Q: The target is a PqqD family protein from Pseudoclavibacter: MSGRMSDADIYTLSPTCSFEQEGEGVVVFDAGGGTYWRGNATARRVLELTVHGCTRGDAVERLEREYGHSPGMRDDVRDLLAVLIRARIAKRNA

The starting binder is a nanobody, numbered sequentially along its chain: QVQLQESGGGLVQAGGSLRLSCTTSGFTLSSYSLSWFRQAPGEEREFVGAIWGSDGSTDYADSVKGRFTISRDNAKNTFYLQMNSLKTEDTAVYYCAALDSSLVFFRSDDLYDYWGQGTQVTVSS

In silico complex, binder last:
């Protein structure tokens, strides 16, 4: 069975997490685990998109519209979402 | 193959300075967020500070803020911890760690993908 992430999978912010803008970036609080961590401006924008749910493809497309086309953007978003899932900050729903 | 190796640890008197290096291979530094952690005997590993791969900005634990500085040299695949005004409470094994995202870092040590083996720093009074 393939473990490959699908562009159709929806990523949503975990119900135990909240975040606040700090400068251009973001500070995330996880009440369930008590974890406190920080992201840059791109991470903040991705987190904002997860509030209502987004696919990886939608997130990349939105970021490219806002910041311009970047060769590394797809990889950065993929890596970020994988980390957010591992950290239980976001959930992946089919 | 990703590898990290710390160096520069040793014995130093309180009030002194020491510079740790973390030499990396198998990845480009700007693609990873990099952190220093430390662990004193009998204690849990604690966050010291981090540098974002994407833009090189930094953040620190309150206990070291103003005394420690993190920097990197992407051309040398090396990142550094400059420790000034050392105190006996800074005595610990210091670890560098890498997270497979240039956009975030965590204070929690269980989320990092790659770790060095550690270097001992001992601060005597």
């Amino acid at each position: 069975m393939s473990g490959r992430m699908s562009d159709a999978d929806i990523y949503t912010l975990s119900p135990t997490c909240s975040f606040e803008q700090e400068g251009e970036g973001v500070v995330v609080f996880d009440a369930g685990g008590g974890t406190y961590w920080r992201g840059n401006a791109t991470a903040r924008r991705v987190l904002e998109l997860t509030v209502h749910g987004c696919t990886r493809g939608d997130a990349v497309e939105r970021l490219e519209r806002e910041y311009g086309h970047s060769p590394g953007m797809r990889d950065d978003v993929r890596d970020l979402l994988a980390v957010l899932i591992r950290a239980r900050i976001a959930k992946r729903n089919a | 193959q990703v590898q990290l190796q710390e160096s520069g640890g040793g014995l130093v008197q309180a009030g002194g300075s020491l510079r740790l290096s973390c030499t990396t291979s198998g990845f480009t530094l700007s693609s990873y967020s990099l952190s220093w952690f430390r662990q004193a005997p009998g204690e849990e590993r604690e966050f010291v500070g981090a540098i974002w791969g994407s833009d090189g900005s930094t953040d620190y634990a309150d206990s070291v803020k103003g005394r420690f500085t993190i920097s990197r040299d992407n051309a040398k695949n090396t990142f550094y911890l400059q420790m000034n005004s050392l105190k006996t409470e800074d005595t610990a094994v210091y670890y560098c760690a890498a997270l497979d995202s240039s956009l975030v870092f965590f204070r929690s040590d269980d989320l990092y993908d790659y770790w060095g083996q550690g270097t001992q720093v001992t601060v005597s009074s």

A: All structures and binding effects discussed here come from computation, not from measurement.

Q: What does the mutation D100K do?

A: Asp100, in the binder's CDR3 loop, sits close to the target's Asp79, which is also negative. The calculation favors this candidate, and it becomes the template, the design on which further mutations are made. Lys100 lies near a like charge too, the target's Arg78, while the binder's Arg107 gains a backbone hydrogen bond with target Tyr36. Relief of the repulsion between the acids may outweigh the new repulsion.

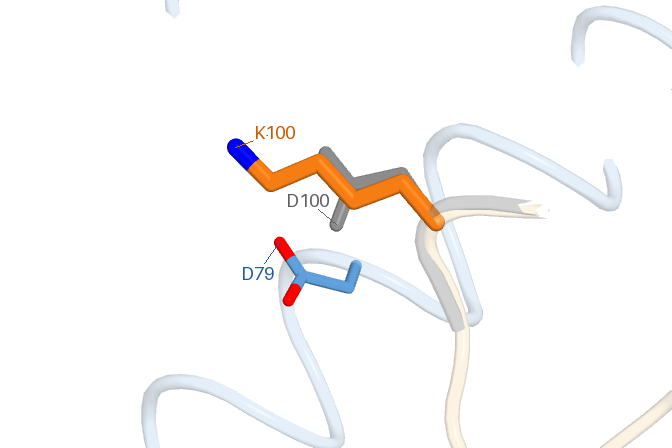
D100K beside target Asp79, with the old side chain in gray, the new one in orange and the target residue in blue. Dashes in these pictures mark polar contacts in a single prediction; the discussion ignores those that don't recur across predictions.

Q: How does D113Y compare with that template?

A: Asp113 in CDR3 forms a salt bridge with Arg86 on a target helix. Tyrosine is disfavored, so aspartate stays. The ring rests against Arg86 but cannot pair with its charge, which is the likely cost. Elsewhere, the binder's Arg107 loses its hold on target Tyr36, although its Phe106 gains contact with target Ile89.

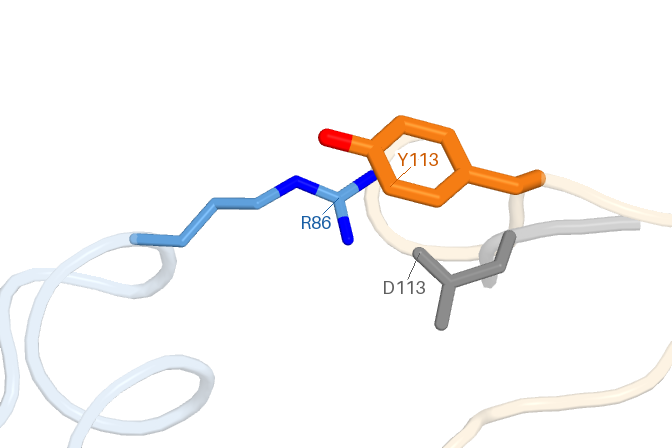
D113Y beside target Arg86.

Q: What about adding a hydroxyl with F105Y?

A: Phe105 in CDR3 lies against Arg38 on a target strand, and their backbones share a hydrogen bond. The calculation is indifferent to this mutation, and the template is unchanged. Tyr105 keeps those contacts and adds a hydrogen bond to Arg38, but the backbone bond between binder Arg107 and target Tyr36 disappears. The gain and loss may cancel.

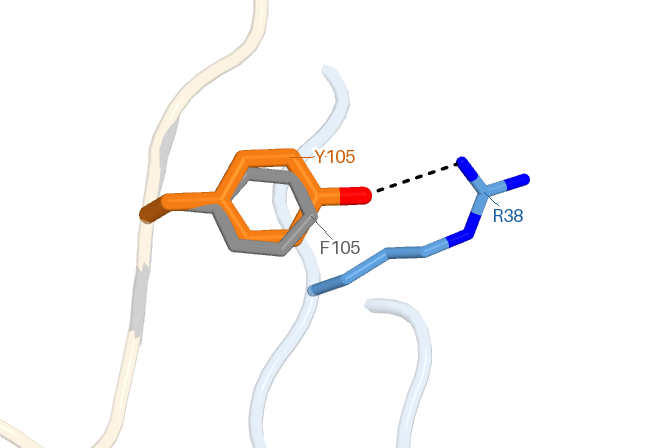
F105Y with target Arg38.

Q: And V104I, next door?

A: The binder's Val104 nestles among the target's Trp37, Gly39 and Leu80, where a strand meets a helix. Isoleucine comes out about level and is not kept. It touches the same residues and also reaches target Val83, which suggests that a little more hydrophobic contact is worth little here.

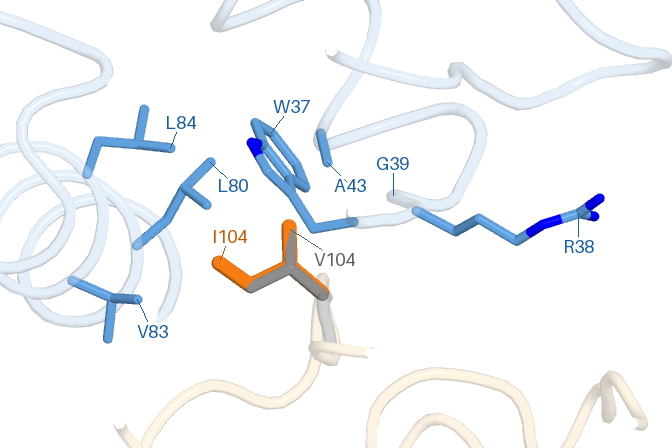
V104I among target Trp37, Gly39, Leu80, Val83 and their neighbors.

Q: What happens with S108I?

A: Ser108 in CDR3 only grazes the target's Thr35 and Tyr36. The candidate is neither favored nor disfavored, so serine remains. Ile108 does settle against Thr35, but this contact is probably too peripheral to matter.

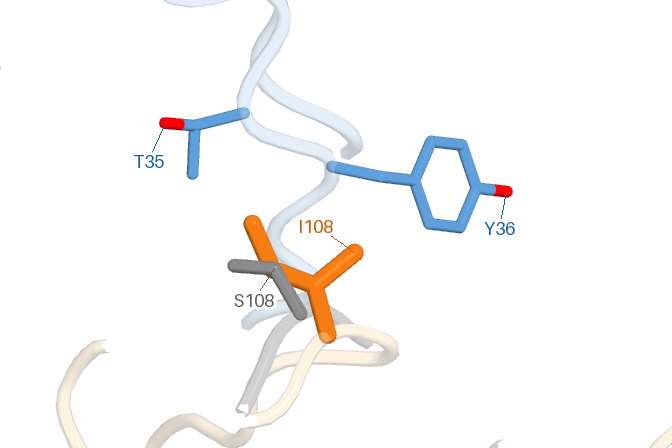
S108I near target Thr35 and Tyr36.

Q: How does V104L fare?

A: The template still has Val104 against the target's Trp37, Gly39 and Leu80. The calculation sees no real difference, and valine stays. Leu104 trades Gly39 for target Val83, while the binder's Leu111 stops leaning on target Arg86. These aliphatic side chains appear roughly interchangeable at position 104.

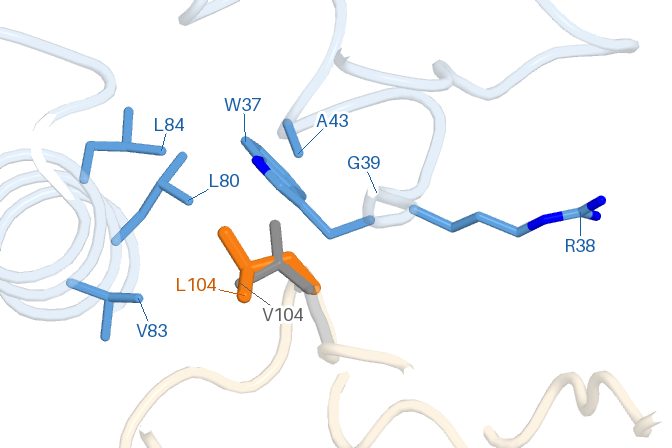
V104L with target residues including Trp37, Gly39, Leu80 and Val83.

Q: What comes of removing a ring with F106V?

A: Phe106 in CDR3 spans a hydrophobic patch formed by the target's Trp37, Val83 and Ala87. The result is essentially a tie, and the template keeps phenylalanine. Val106 reaches only Trp37, but the binder's Leu111 now touches that tryptophan as well, perhaps making up for the missing ring.

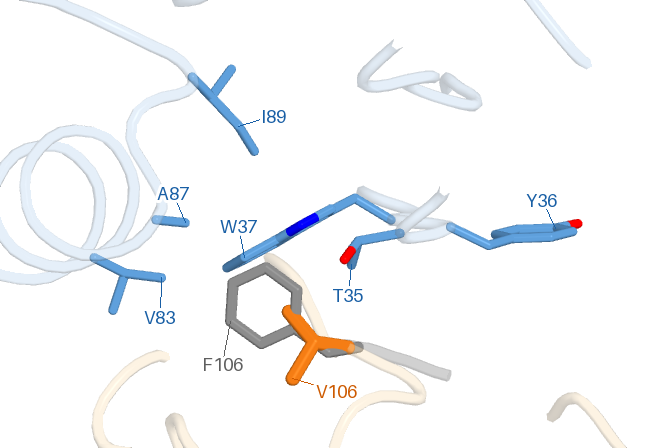
F106V facing target Trp37, Val83, Ala87 and nearby residues.

Q: And removing a charge with R107Q?

A: Arg107 in CDR3 lies against the target's Tyr36 and bonds to its backbone, with the positive target Arg38 nearby. Glutamine leaves the prediction about where it is and is not adopted. It keeps the backbone bond and removes the like charge, but loses the packing against Tyr36, and binder Leu111 loses its packing against target Arg86. Less repulsion may be balanced by less contact.

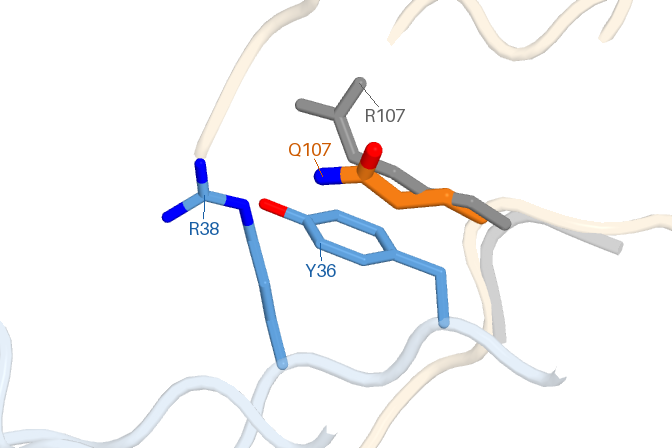
R107Q beside target Tyr36 and Arg38.

Q: Over in CDR2, what does W52L do?

A: The binder's Trp52 covers the target's Arg38, Gly39 and Asn40. Leucine is favored by the calculation, so the template now carries W52L/D100K. Leu52 touches only Asn40, and the contacts alone do not explain the gain. Possibly the bulky indole fits awkwardly against this stretch of the target.

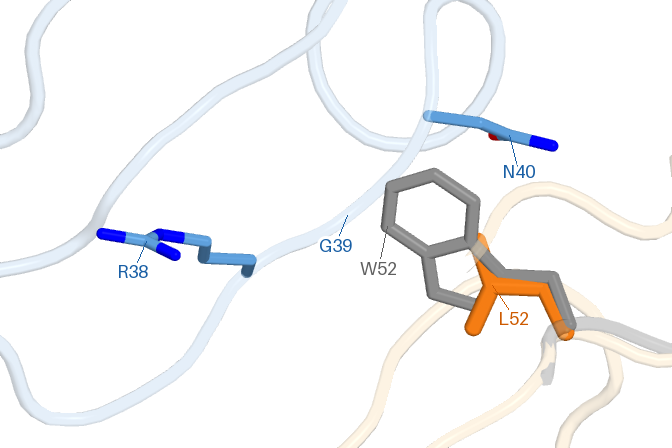
W52L alongside target Arg38, Gly39 and Asn40.

Q: What is the effect of L103M?

A: Leu103 in CDR3 makes a backbone hydrogen bond with the target's Asn40 and fits among that residue, Thr42, Asp76 and Leu80. The calculation disfavors methionine, and leucine stays. Met103 has all the same partners, so no lost contact accounts for this. Its more flexible side chain may fill the site less snugly or cost more to hold still.

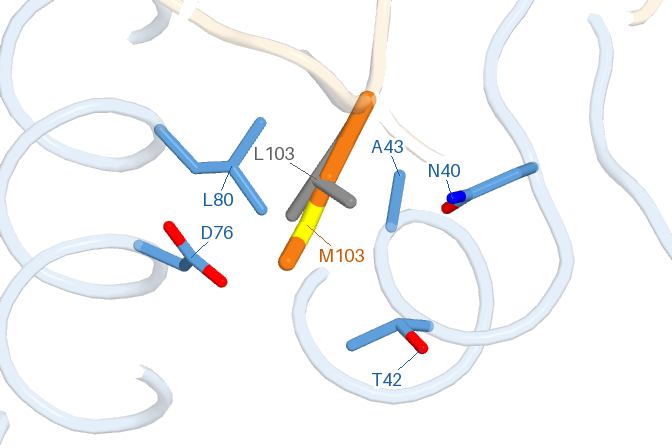
L103M among target Asn40, Thr42, Ala43, Asp76 and Leu80.

Q: How about F105L?

A: The binder's Phe105 rests on target Arg38 and pairs with its backbone. This candidate is favored, making the template W52L/D100K/F105L. Leu105 preserves both interactions, which leaves the reason unclear. Since tyrosine makes no difference on the earlier template, a smaller, nonaromatic side chain may simply sit more comfortably along the arginine than either ring.

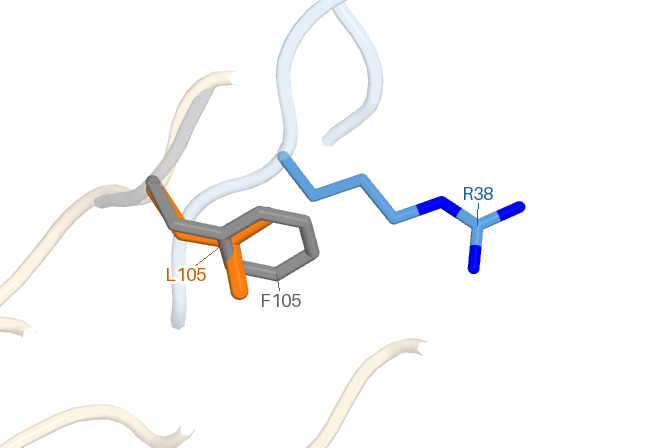
F105L with target Arg38.

Q: What does the calculation make of L111W?

A: Leu111 in CDR3 touches the target's Arg86 and Ala87, and its backbone hydrogen-bonds to Arg86. There is no clear preference, so leucine is retained. Trp111 keeps these contacts, and the backbone of binder Asp110 gains a bond to Arg86. However, the binder's Leu99 and Phe106 part from target Val83 and Ile89, respectively, so the larger ring seems to redistribute contact without improving it.

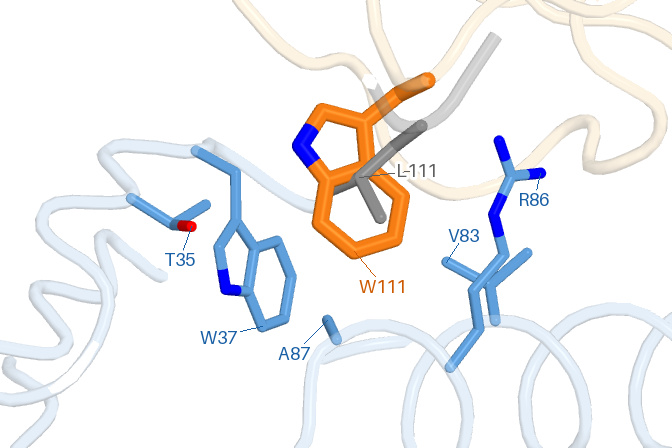
L111W near target Trp37, Val83, Arg86 and Ala87.

Q: How does V104L behave on the current template?

A: Here the binder's Val104 touches target Gly39 and Leu80. The mutation is again neutral and is set aside. Leu104 contacts the target's Trp37, Arg38 and Leu80. Elsewhere in the binder, Ser102 bonds to target Asp76 and Arg107 settles against target Tyr36, while Phe106 leaves target Ile89. Extra hydrophobic bulk at 104 apparently brings no net benefit in either setting.

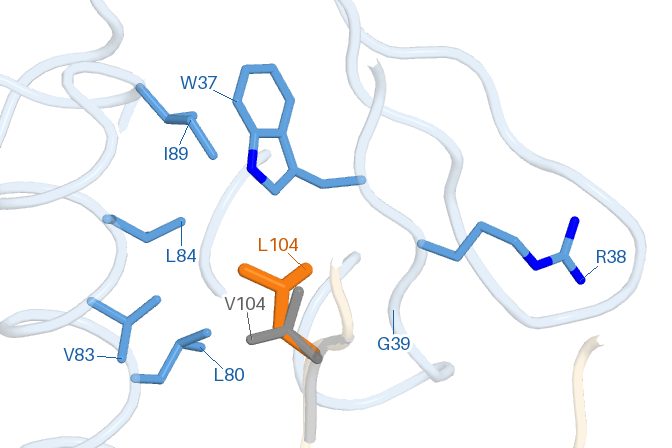
V104L with target residues including Trp37, Arg38, Gly39 and Leu80.

Q: And V104S, a polar residue in the same place?

A: The starting point is again the binder's Val104 against target Gly39 and Leu80. Serine is strongly favored by the calculation and joins the template. Ser104 lies against target Trp37 and hydrogen-bonds to it. The binder's Ser102 gains a bond to target Asp76, and its Phe106 and Arg107 reach target Tyr36 and Thr35, respectively. Packing is lost between binder Phe106 and target Ile89, and between binder Leu111 and target Arg86.

The Ser102 bond also appears with leucine at 104, to no net benefit. The likelier cause is therefore the bond to Trp37, which none of the aliphatic residues makes, perhaps helped by a small side chain that lets the loop settle along the strand.

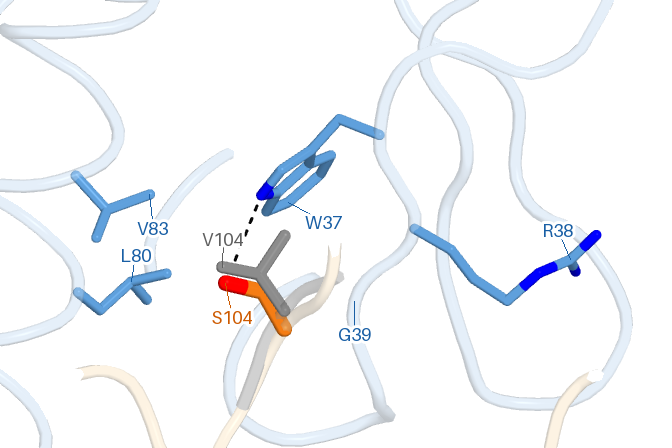
V104S among target Trp37, Arg38, Gly39, Leu80 and Val83.

Q: What happens with L103P?

A: The binder's Leu103 still sits among the target's Asn40, Thr42, Asp76 and Leu80, with a backbone bond to Asn40. The calculation strongly disfavors proline, and the template stands. Pro103 keeps the backbone bond but packs only against Leu80. Its short ring probably leaves much of the site empty and may also constrain the loop.

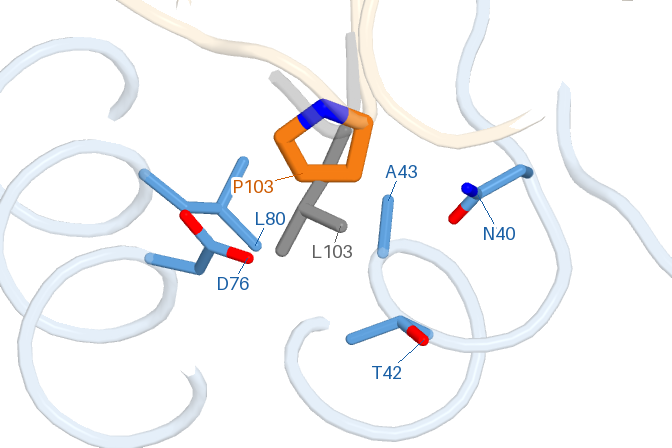
L103P among target Asn40, Thr42, Ala43, Asp76 and Leu80.

Q: What about L111V?

A: In this template, Leu111 touches target Ala87 and bonds through its backbone to target Arg86. Valine is heavily disfavored and is not carried forward. Val111 keeps both contacts, so the position's own partners do not explain the drop. Farther off, binder Asp55 loses its hydrogen bond to target Asn40, binder Phe106 shifts from target Tyr36 to Ile89, and binder Arg107 from target Thr35 to Tyr36. Given that tryptophan is tolerated on an earlier template, a short side chain branched next to the backbone may alter how the binder sits.

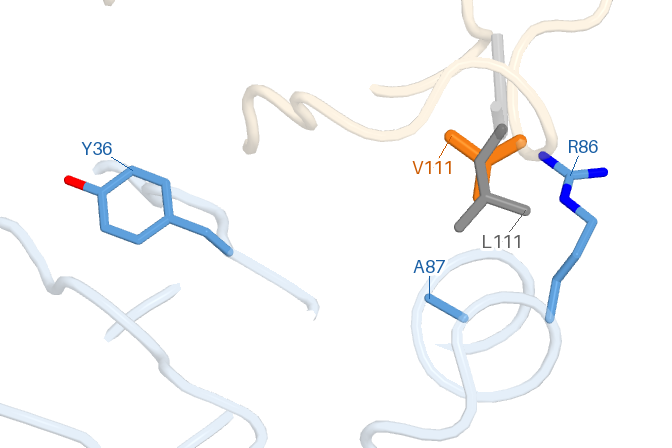
L111V near target Tyr36, Arg86 and Ala87.

Q: Which candidate ranks highest overall?

A: The one carrying W52L/D100K/V104S/F105L, which the calculation strongly favors over the start and whose interface is predicted with confidence. Its sequence is: QVQLQESGGGLVQAGGSLRLSCTTSGFTLSSYSLSWFRQAPGEEREFVGAILGSDGSTDYADSVKGRFTISRDNAKNTFYLQMNSLKTEDTAVYYCAALKSSLSLFRSDDLYDYWGQGTQVTVSS

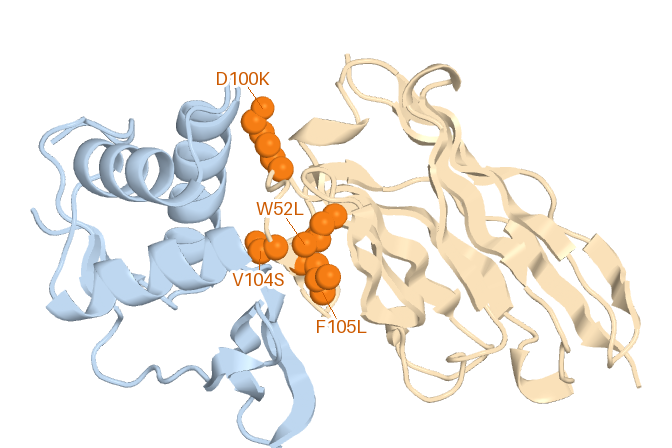
The whole final complex, with the target in pale blue, the binder in pale orange and the W52L/D100K/V104S/F105L side chains as orange spheres.

Q: What does this target want from a binder?

A: The predictions favor a CDR3 that runs along the target's strand and the adjoining loop, with binder positions 103, 105 and 107 making backbone hydrogen bonds to target Asn40, Arg38 and Tyr36. Within that stretch they prefer leucine at 103 to fill the site by target Leu80, a small, hydrogen-bonding serine at 104 facing target Trp37, and leucine over an aromatic ring at 105. The binder's Phe106 covers the hydrophobic patch, though valine is tolerated.

On the helical side, they favor binder Asp113 paired with target Arg86, lysine over aspartate at 100 near target Asp79, and leucine at 111, where tryptophan also fits. In CDR2 they prefer leucine to tryptophan at 52, while in the model the binder's Ser54 and Asp55 bond to target Asn40 and its Asp59 forms a salt bridge with target Arg38.

For predicted binding, the things to avoid are proline or methionine at 103, valine at 111 and giving up the salt bridge at 113. Added hydrophobic bulk at 104 or 108 brings no computed advantage.